Target, a CYTH domain-containing protein from Acidobacteriota: MKHAHPMEIEMKFRIPALAPARLRLEACGFLLASAQGPELSVLWDRDGELRAQGGALRLRRYGGTATLTWKGARVPDPLLKIRPEVETTVGDPAALEGILGQMGFGPVFEMRKSRSVWNRGALVACLDEAPFGCYLELEGSPGAIREAMGQLGLEEAQVEPRSYVTLFRELG

Starting design, a minibinder of 78 residues: SFAEEAQEAARYLGLLIQFVRAHPDDPELAREFDAAWDRNPLRKRETGVFSFDDFKDDLFAYPRRAEVRGEFEAVAAQ

In the starting model, the binder's first helix lay against target Met7, Ile9, Trp70, Ile82, Pro84 and Val86, a largely nonpolar surface formed by strands. Its second helix reached target Gly140, Ser141 and Pro142, and its third approached the loop containing target His5 and Pro6. None of these binders was made or assayed, so every structure and binding effect described here is a prediction.

The first candidate combined F2I, A6I and F55W. Binder Phe2 and Ala6 had shared target Trp70, while binder Phe55 had covered target His5, Pro6 and Met7. The set was predicted to weaken binding and was dropped. Ile2 found no lasting partner, Ile6 touched only target Pro84, and Trp55 only target Met7. The branched isoleucines may have fitted poorly against the flat tryptophan ring.

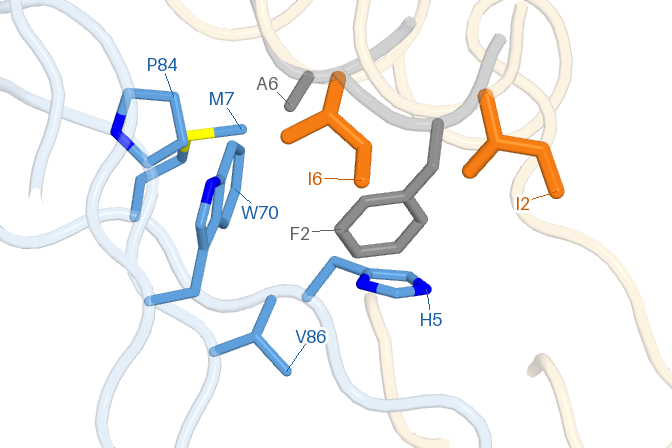
A6I and F2I near target Trp70, Pro84 and Val86, with old side chains in gray, new ones in orange and target residues in blue. The close-ups each come from a single predicted structure, whose polar contacts are dashed; only those that persist from model to model count as bonds in the text.

The next candidate carried F2Y, N40H and A74R. Binder Phe2 had rested on target Trp70 and Val86, Asn40 had grazed target His5 and Pro6, and Ala74 had no regular contact. The predicted effect was neutral, and the parent sequence stayed. In a shifted pose, Tyr2 hydrogen-bonded to the backbone of target Ala4 and lay against His5 and Val86, while His40 and Arg74 remained free. This aromatic exchange apparently traded one set of contacts for a comparable one.

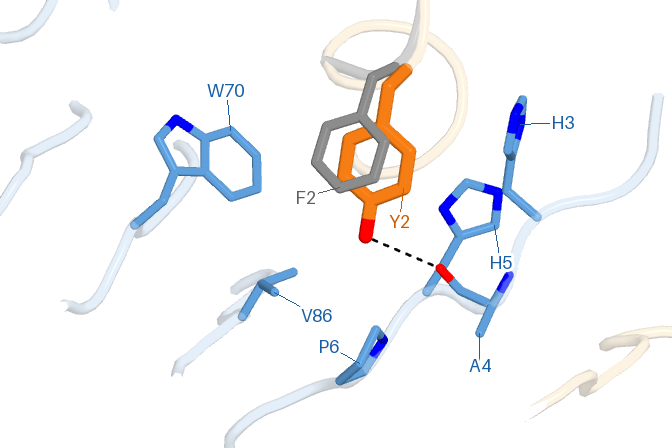
F2Y beside target Ala4, His5, Trp70 and Val86.

I17L, R21Y and F50L were tried together. Binder Ile17 had sat among target Ile9, Ile82 and Pro142, Arg21 had formed a salt bridge with target Asp77, and Phe50 had touched target Pro6. This candidate underperformed in silico and was set aside. Leu17 and Tyr21 reached only target Pro142, and Leu50 moved to target Val86. Losing both the charge pair and the fit between the target isoleucines was a plausible cause.

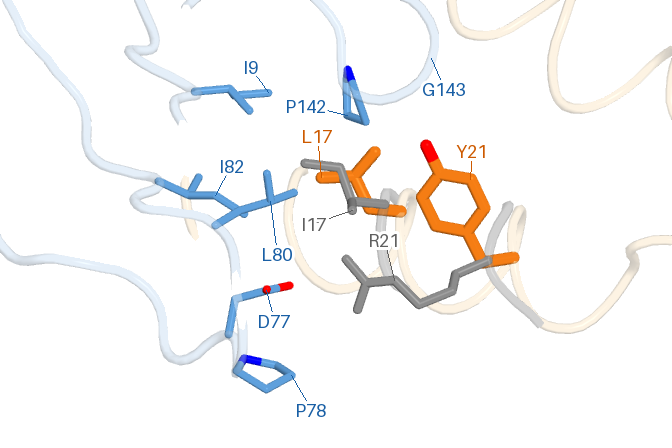
I17L and R21Y with target Ile9, Asp77, Ile82 and Pro142.

L13D and W37N replaced binder Leu13, which had contacted target Met7, Ile9 and Ile82, and binder Trp37, which had spanned target His5, Met7, Ile9, Gly140 and Ser141. The pair was predicted to destabilize the complex severely and was discarded. No reliable pose emerged. Short polar side chains would probably cover this nonpolar patch poorly, and burying an unpaired aspartate is costly.

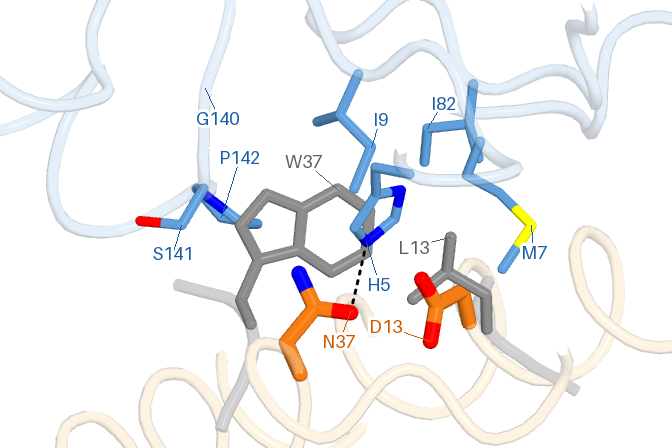
W37N and L13D near target Met7, Ile9, Ile82 and Ser141.

Another candidate introduced D25G, A30Q and P41F. Binder Asp25 and Ala30 had no persistent target contact, and Pro41, in the second helix, had touched target His5. It outperformed in silico and became the parent sequence. The pose shifted, with Phe41 settling on target Ala122, Val124 and Glu139 and binder Asp38 joining it at Ala122. Gln30 brushed target Pro142 and Gly143, while Gly25 stayed clear. The ring's new patch and the removal of a helix proline may both have helped, although no substitution was tested alone.

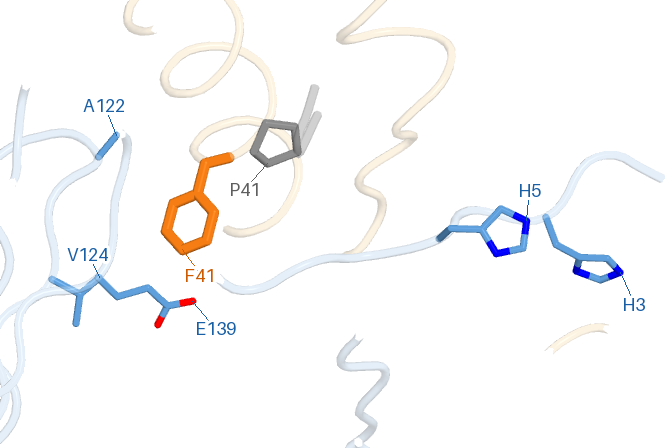
P41F with target His5, Ala122, Val124 and Glu139.

R21N and R45Y altered two binder arginines: Arg21, paired with target Asp77, and Arg45, which had hydrogen-bonded to the backbone of target Gly121. The predicted effect was strongly negative, and neither was kept. Asn21 and Tyr45 both lacked a steady partner. Arginine's reach and positively charged hydrogen-bond donors likely suited the acidic side chain and the backbone at these sites.

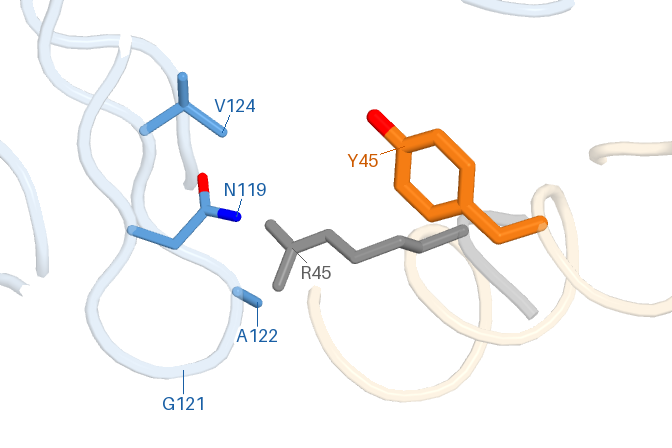
R45Y near target Asn119, Gly121, Ala122 and Val124.

A6V and W37S followed. Binder Ala6 had lain against target Trp70 and Pro84, and Trp37 against target Met7, Ile9 and Ser141. The candidate was far inferior by the score, leaving the parent sequence in place. Val6 touched target Pro6 and Pro84, Ser37 retained only Ser141, and binder Leu13 and Ile17 each lost some nonpolar contact. Removing the indole probably left a gap, and valine may have crowded the first helix.

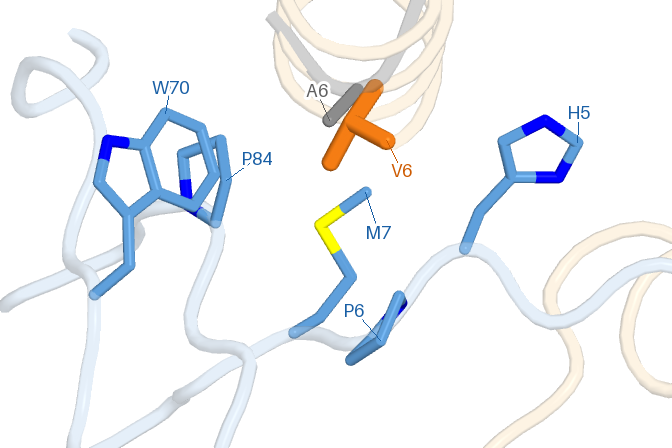
A6V beside target Pro6, Trp70 and Pro84.

F41K was paired with S51L. Binder Phe41 had covered target Ala122, Val124 and Glu139, and Ser51 had only skimmed target Lys2 and Ala4. Predicted binding was essentially unchanged, so the pair was not adopted. Lys41 formed a salt bridge with target Glu139, and Leu51 leaned on target Lys2 and Ala4. These gains may have offset the loss of the ring, suggesting that this site could accept a complementary charge.

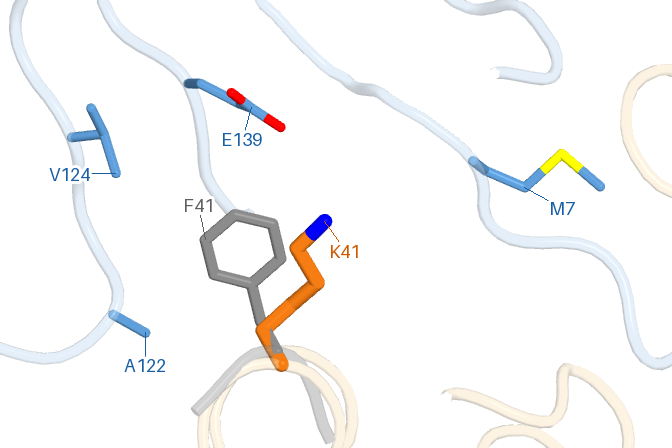
F41K with target Ala122, Val124 and Glu139.

S1G, N40H and A74R changed binder positions that had no sustained contact with the target. This candidate was level by the score, and the parent sequence was retained. The new residues also stayed off the target, consistent with that result, although binder Lys44 and Phe50 picked up target Pro6 and His5, respectively.

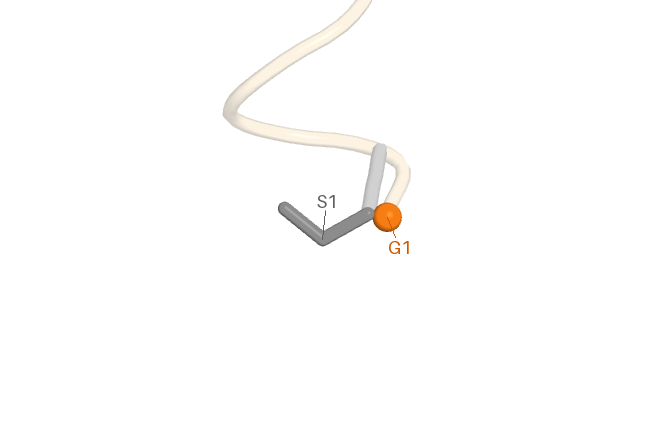
S1G, with no target residue close enough to be drawn.

A3V and A10W enlarged two alanines in the binder's first helix. Ala3 had touched target Trp70, and Ala10 had nestled against target Met7 and Pro84. They were predicted to weaken binding greatly and were rejected. Trp10 added target Arg83, but Val3 lost its contact, and binder Gln7 no longer hydrogen-bonded to the backbone of target Ala73. The extra bulk probably pried the helix from its seat.

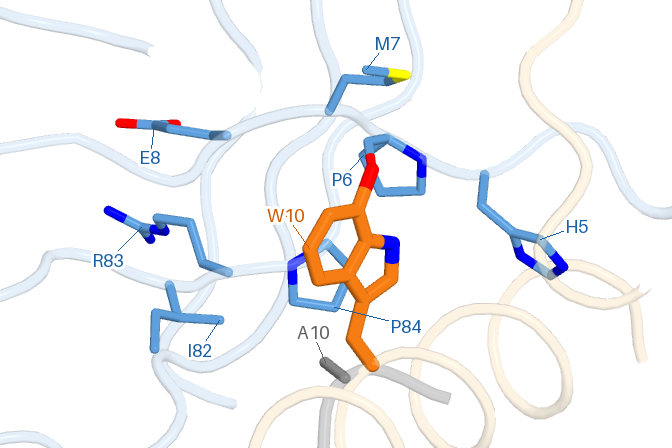
A10W near target Met7, Arg83 and Pro84.

N40H was next combined with G70E, in the binder's fourth helix. Neither original residue had regularly touched the target. The combination was predicted to stabilize the complex and was carried forward. His40 and Glu70 made no steady contact either, but binder Ala9 reached target Met7, Phe41 reached target Gly140, and Asp38 bonded to the backbone of target Ser141, while binder Asp34 lost its bond to that serine. Glutamate favors helices more than glycine does and may have steadied the fold, but direct contacts did not explain the gain.

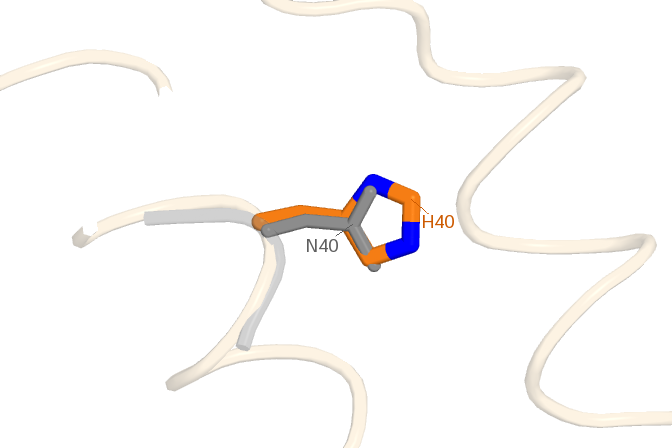
N40H, with no target residue near enough to appear.

A10V and F33V placed valines where binder Ala10 had met target Met7 and Pro84 and binder Phe33 had met target Pro142. The candidate underperformed by a wide margin in silico and was not kept. Val10 additionally touched target Ile82 and Arg83, yet binder Ala9, Leu13 and Ile17 all lost contacts, and Val33 fell short of the target. Crowding at position 10 and the loss of ring-on-proline packing could each have contributed.

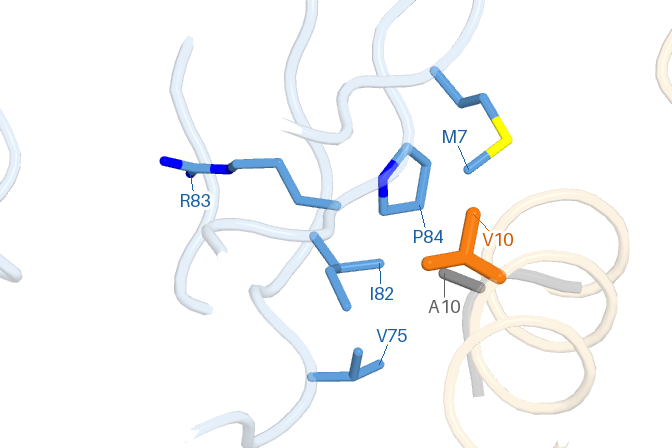
A10V among target Met7, Ile82, Arg83 and Pro84.

D38P and F41L both lay in the binder's second helix. Asp38 had touched target Ala122 and hydrogen-bonded to target Ser141, and Phe41 had covered target Ala122, Val124, Glu139 and Gly140. The predicted effect was markedly negative, and the parent sequence stood. Pro38 made no lasting contact, Leu41 merely grazed target Met7, and binder Arg45 lost a hydrogen bond to target Asn119. Proline could not reproduce the aspartate's bonds and may have distorted the helix.

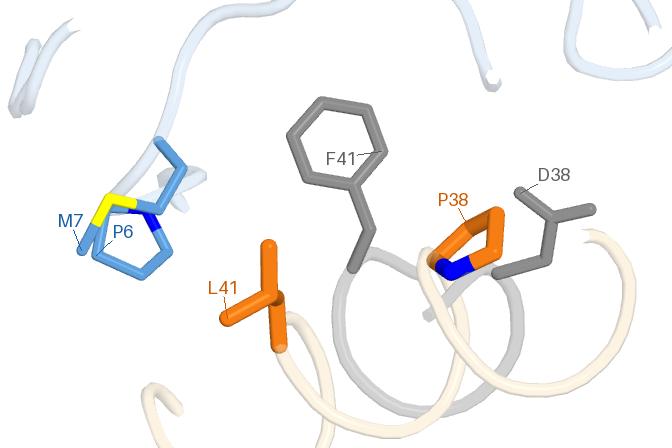
F41L and D38P near target Pro6 and Met7, with the old binder laid onto the new pose.

F41L was also tried with A10E, changing the same phenylalanine and the binder alanine that faced target Met7 and Pro84. This pair was predicted to destabilize the complex substantially and was dropped. Leu41 kept only target Gly140, Glu10 kept only target Pro84, and binder Gln7 parted from target Ala73. Glutamate was probably too large and polar for its site, while leucine offered neither phenylalanine's broad face nor lysine's charge.

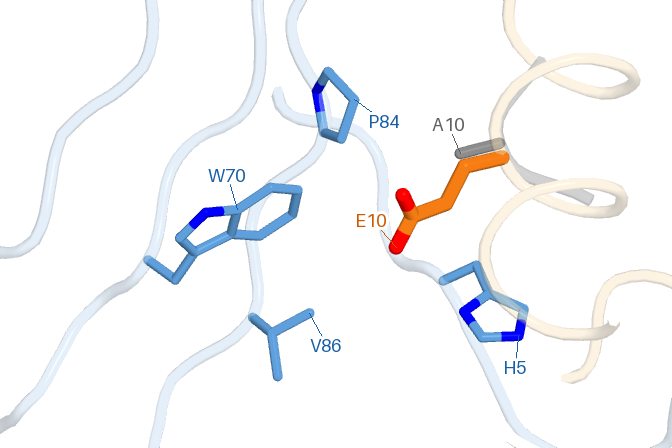
A10E near target Trp70, Pro84 and Val86, with the old binder overlaid on the new pose.

L13M and Q30R replaced binder Leu13, seated on target Met7, Ile9 and Ile82, and binder Gln30, in light contact with target Pro142 and Gly143. The result was much inferior by the score, and both were discarded. Met13 missed target Ile82, Arg30 had no stable partner, and binder Ala9 and Trp37 lost target Met7. Leucine's branched shape may have filled this patch better than a flexible methionine.

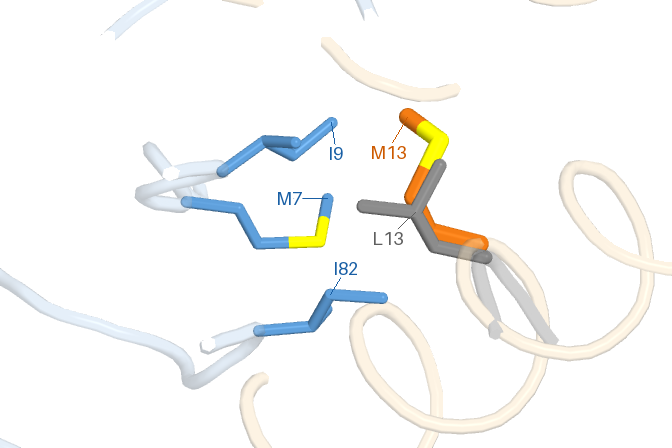
L13M with target Met7, Ile9 and Ile82.

A6G was combined with R65W. Binder Ala6 had by then touched target His5, Trp70 and Pro84, whereas Arg65, in the fourth helix, had no steady contact. The candidate was predicted to strengthen binding and became the parent sequence. Gly6 formed a backbone hydrogen bond to target His5, binder Gln30 settled on target Gly143, and Asp34 regained its bond to target Ser141, although binder Phe2 left target Trp70. Removing the methyl group may have let the histidine approach the helix. Trp65 stayed off the target, but an indirect contribution could not be excluded.

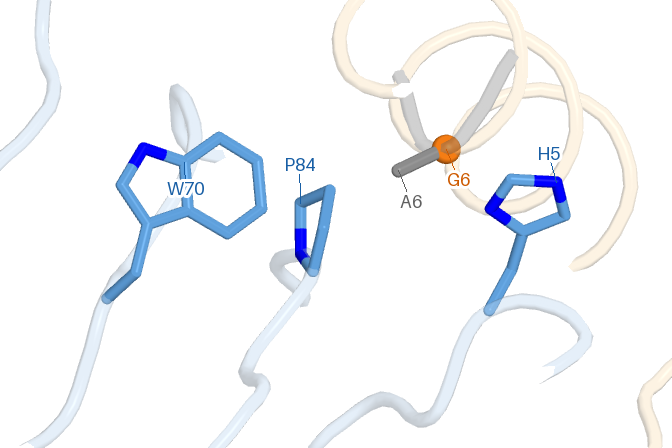
A6G beside target His5, Trp70 and Pro84.

G6W and I17M changed binder Gly6, with its bond to target His5, and binder Ile17, which had contacted target Ile9, Leu80, Ile82 and Pro142. They were predicted to weaken binding sharply and were not adopted. Trp6 lay on target Trp70 and Val86, but the hydrogen bond disappeared and binder Phe2 and Glu5 also lost target His5. Met17, like Leu17 earlier, retained only target Pro142. Both bulk at position 6 and the loss of isoleucine's shape were plausible causes.

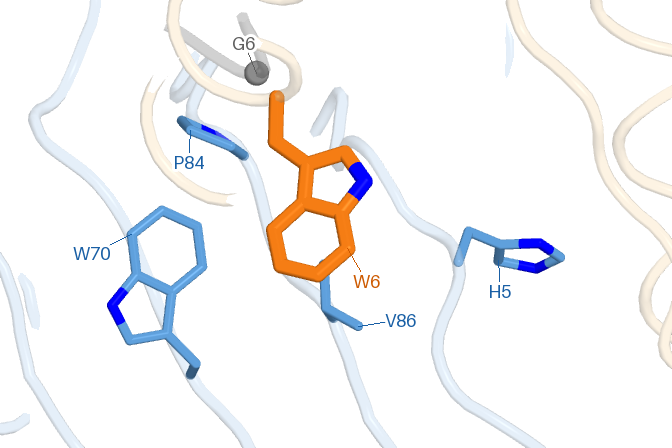
G6W with target His5, Trp70, Pro84 and Val86.

The best design carried A6G, D25G, A30Q, N40H, P41F, R65W and G70E. It was far superior to the starting design by the score, and its interface was predicted with confidence.

Final sequence: SFAEEGQEAARYLGLLIQFVRAHPGDPELQREFDAAWDRHFLRKRETGVFSFDDFKDDLFAYPRWAEVREEFEAVAAQ

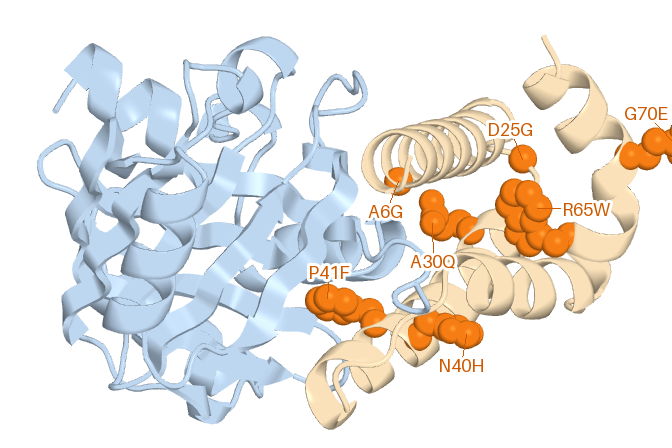
The whole final complex, with the target in pale blue, the binder in pale orange and side chains that differ from the start as orange spheres.

Overall, the predictions favored a nonpolar center, with binder Leu13, Ile17 and Trp37 covering the patch around target Met7, Ile9 and Ile82, and binder Phe33 on target Pro142. They favored small residues along the first helix, with glycine at position 6 beside target His5 and alanine at position 10 against target Met7 and Pro84, while position 2 accepted phenylalanine or tyrosine. Binder position 41 suited phenylalanine on target Ala122 and Val124, with lysine toward target Glu139 a possible alternative.

Around this center, the favored designs kept binder Arg21 paired with target Asp77, Arg45 bonded to the target around Asn119 and Gly121, Asp34 and Asp38 bonded to target Ser141, and Gln7 bonded to the backbone of target Ala73. Because substitutions always came in groups, individual assignments remained inferences. With that caveat, the predictions disfavored enlarging binder positions 6 and 10, placing short polar residues at 13 and 37, using methionine at 13 or 17 or leucine at 17 or 41, putting proline at 38, and removing the interface arginines.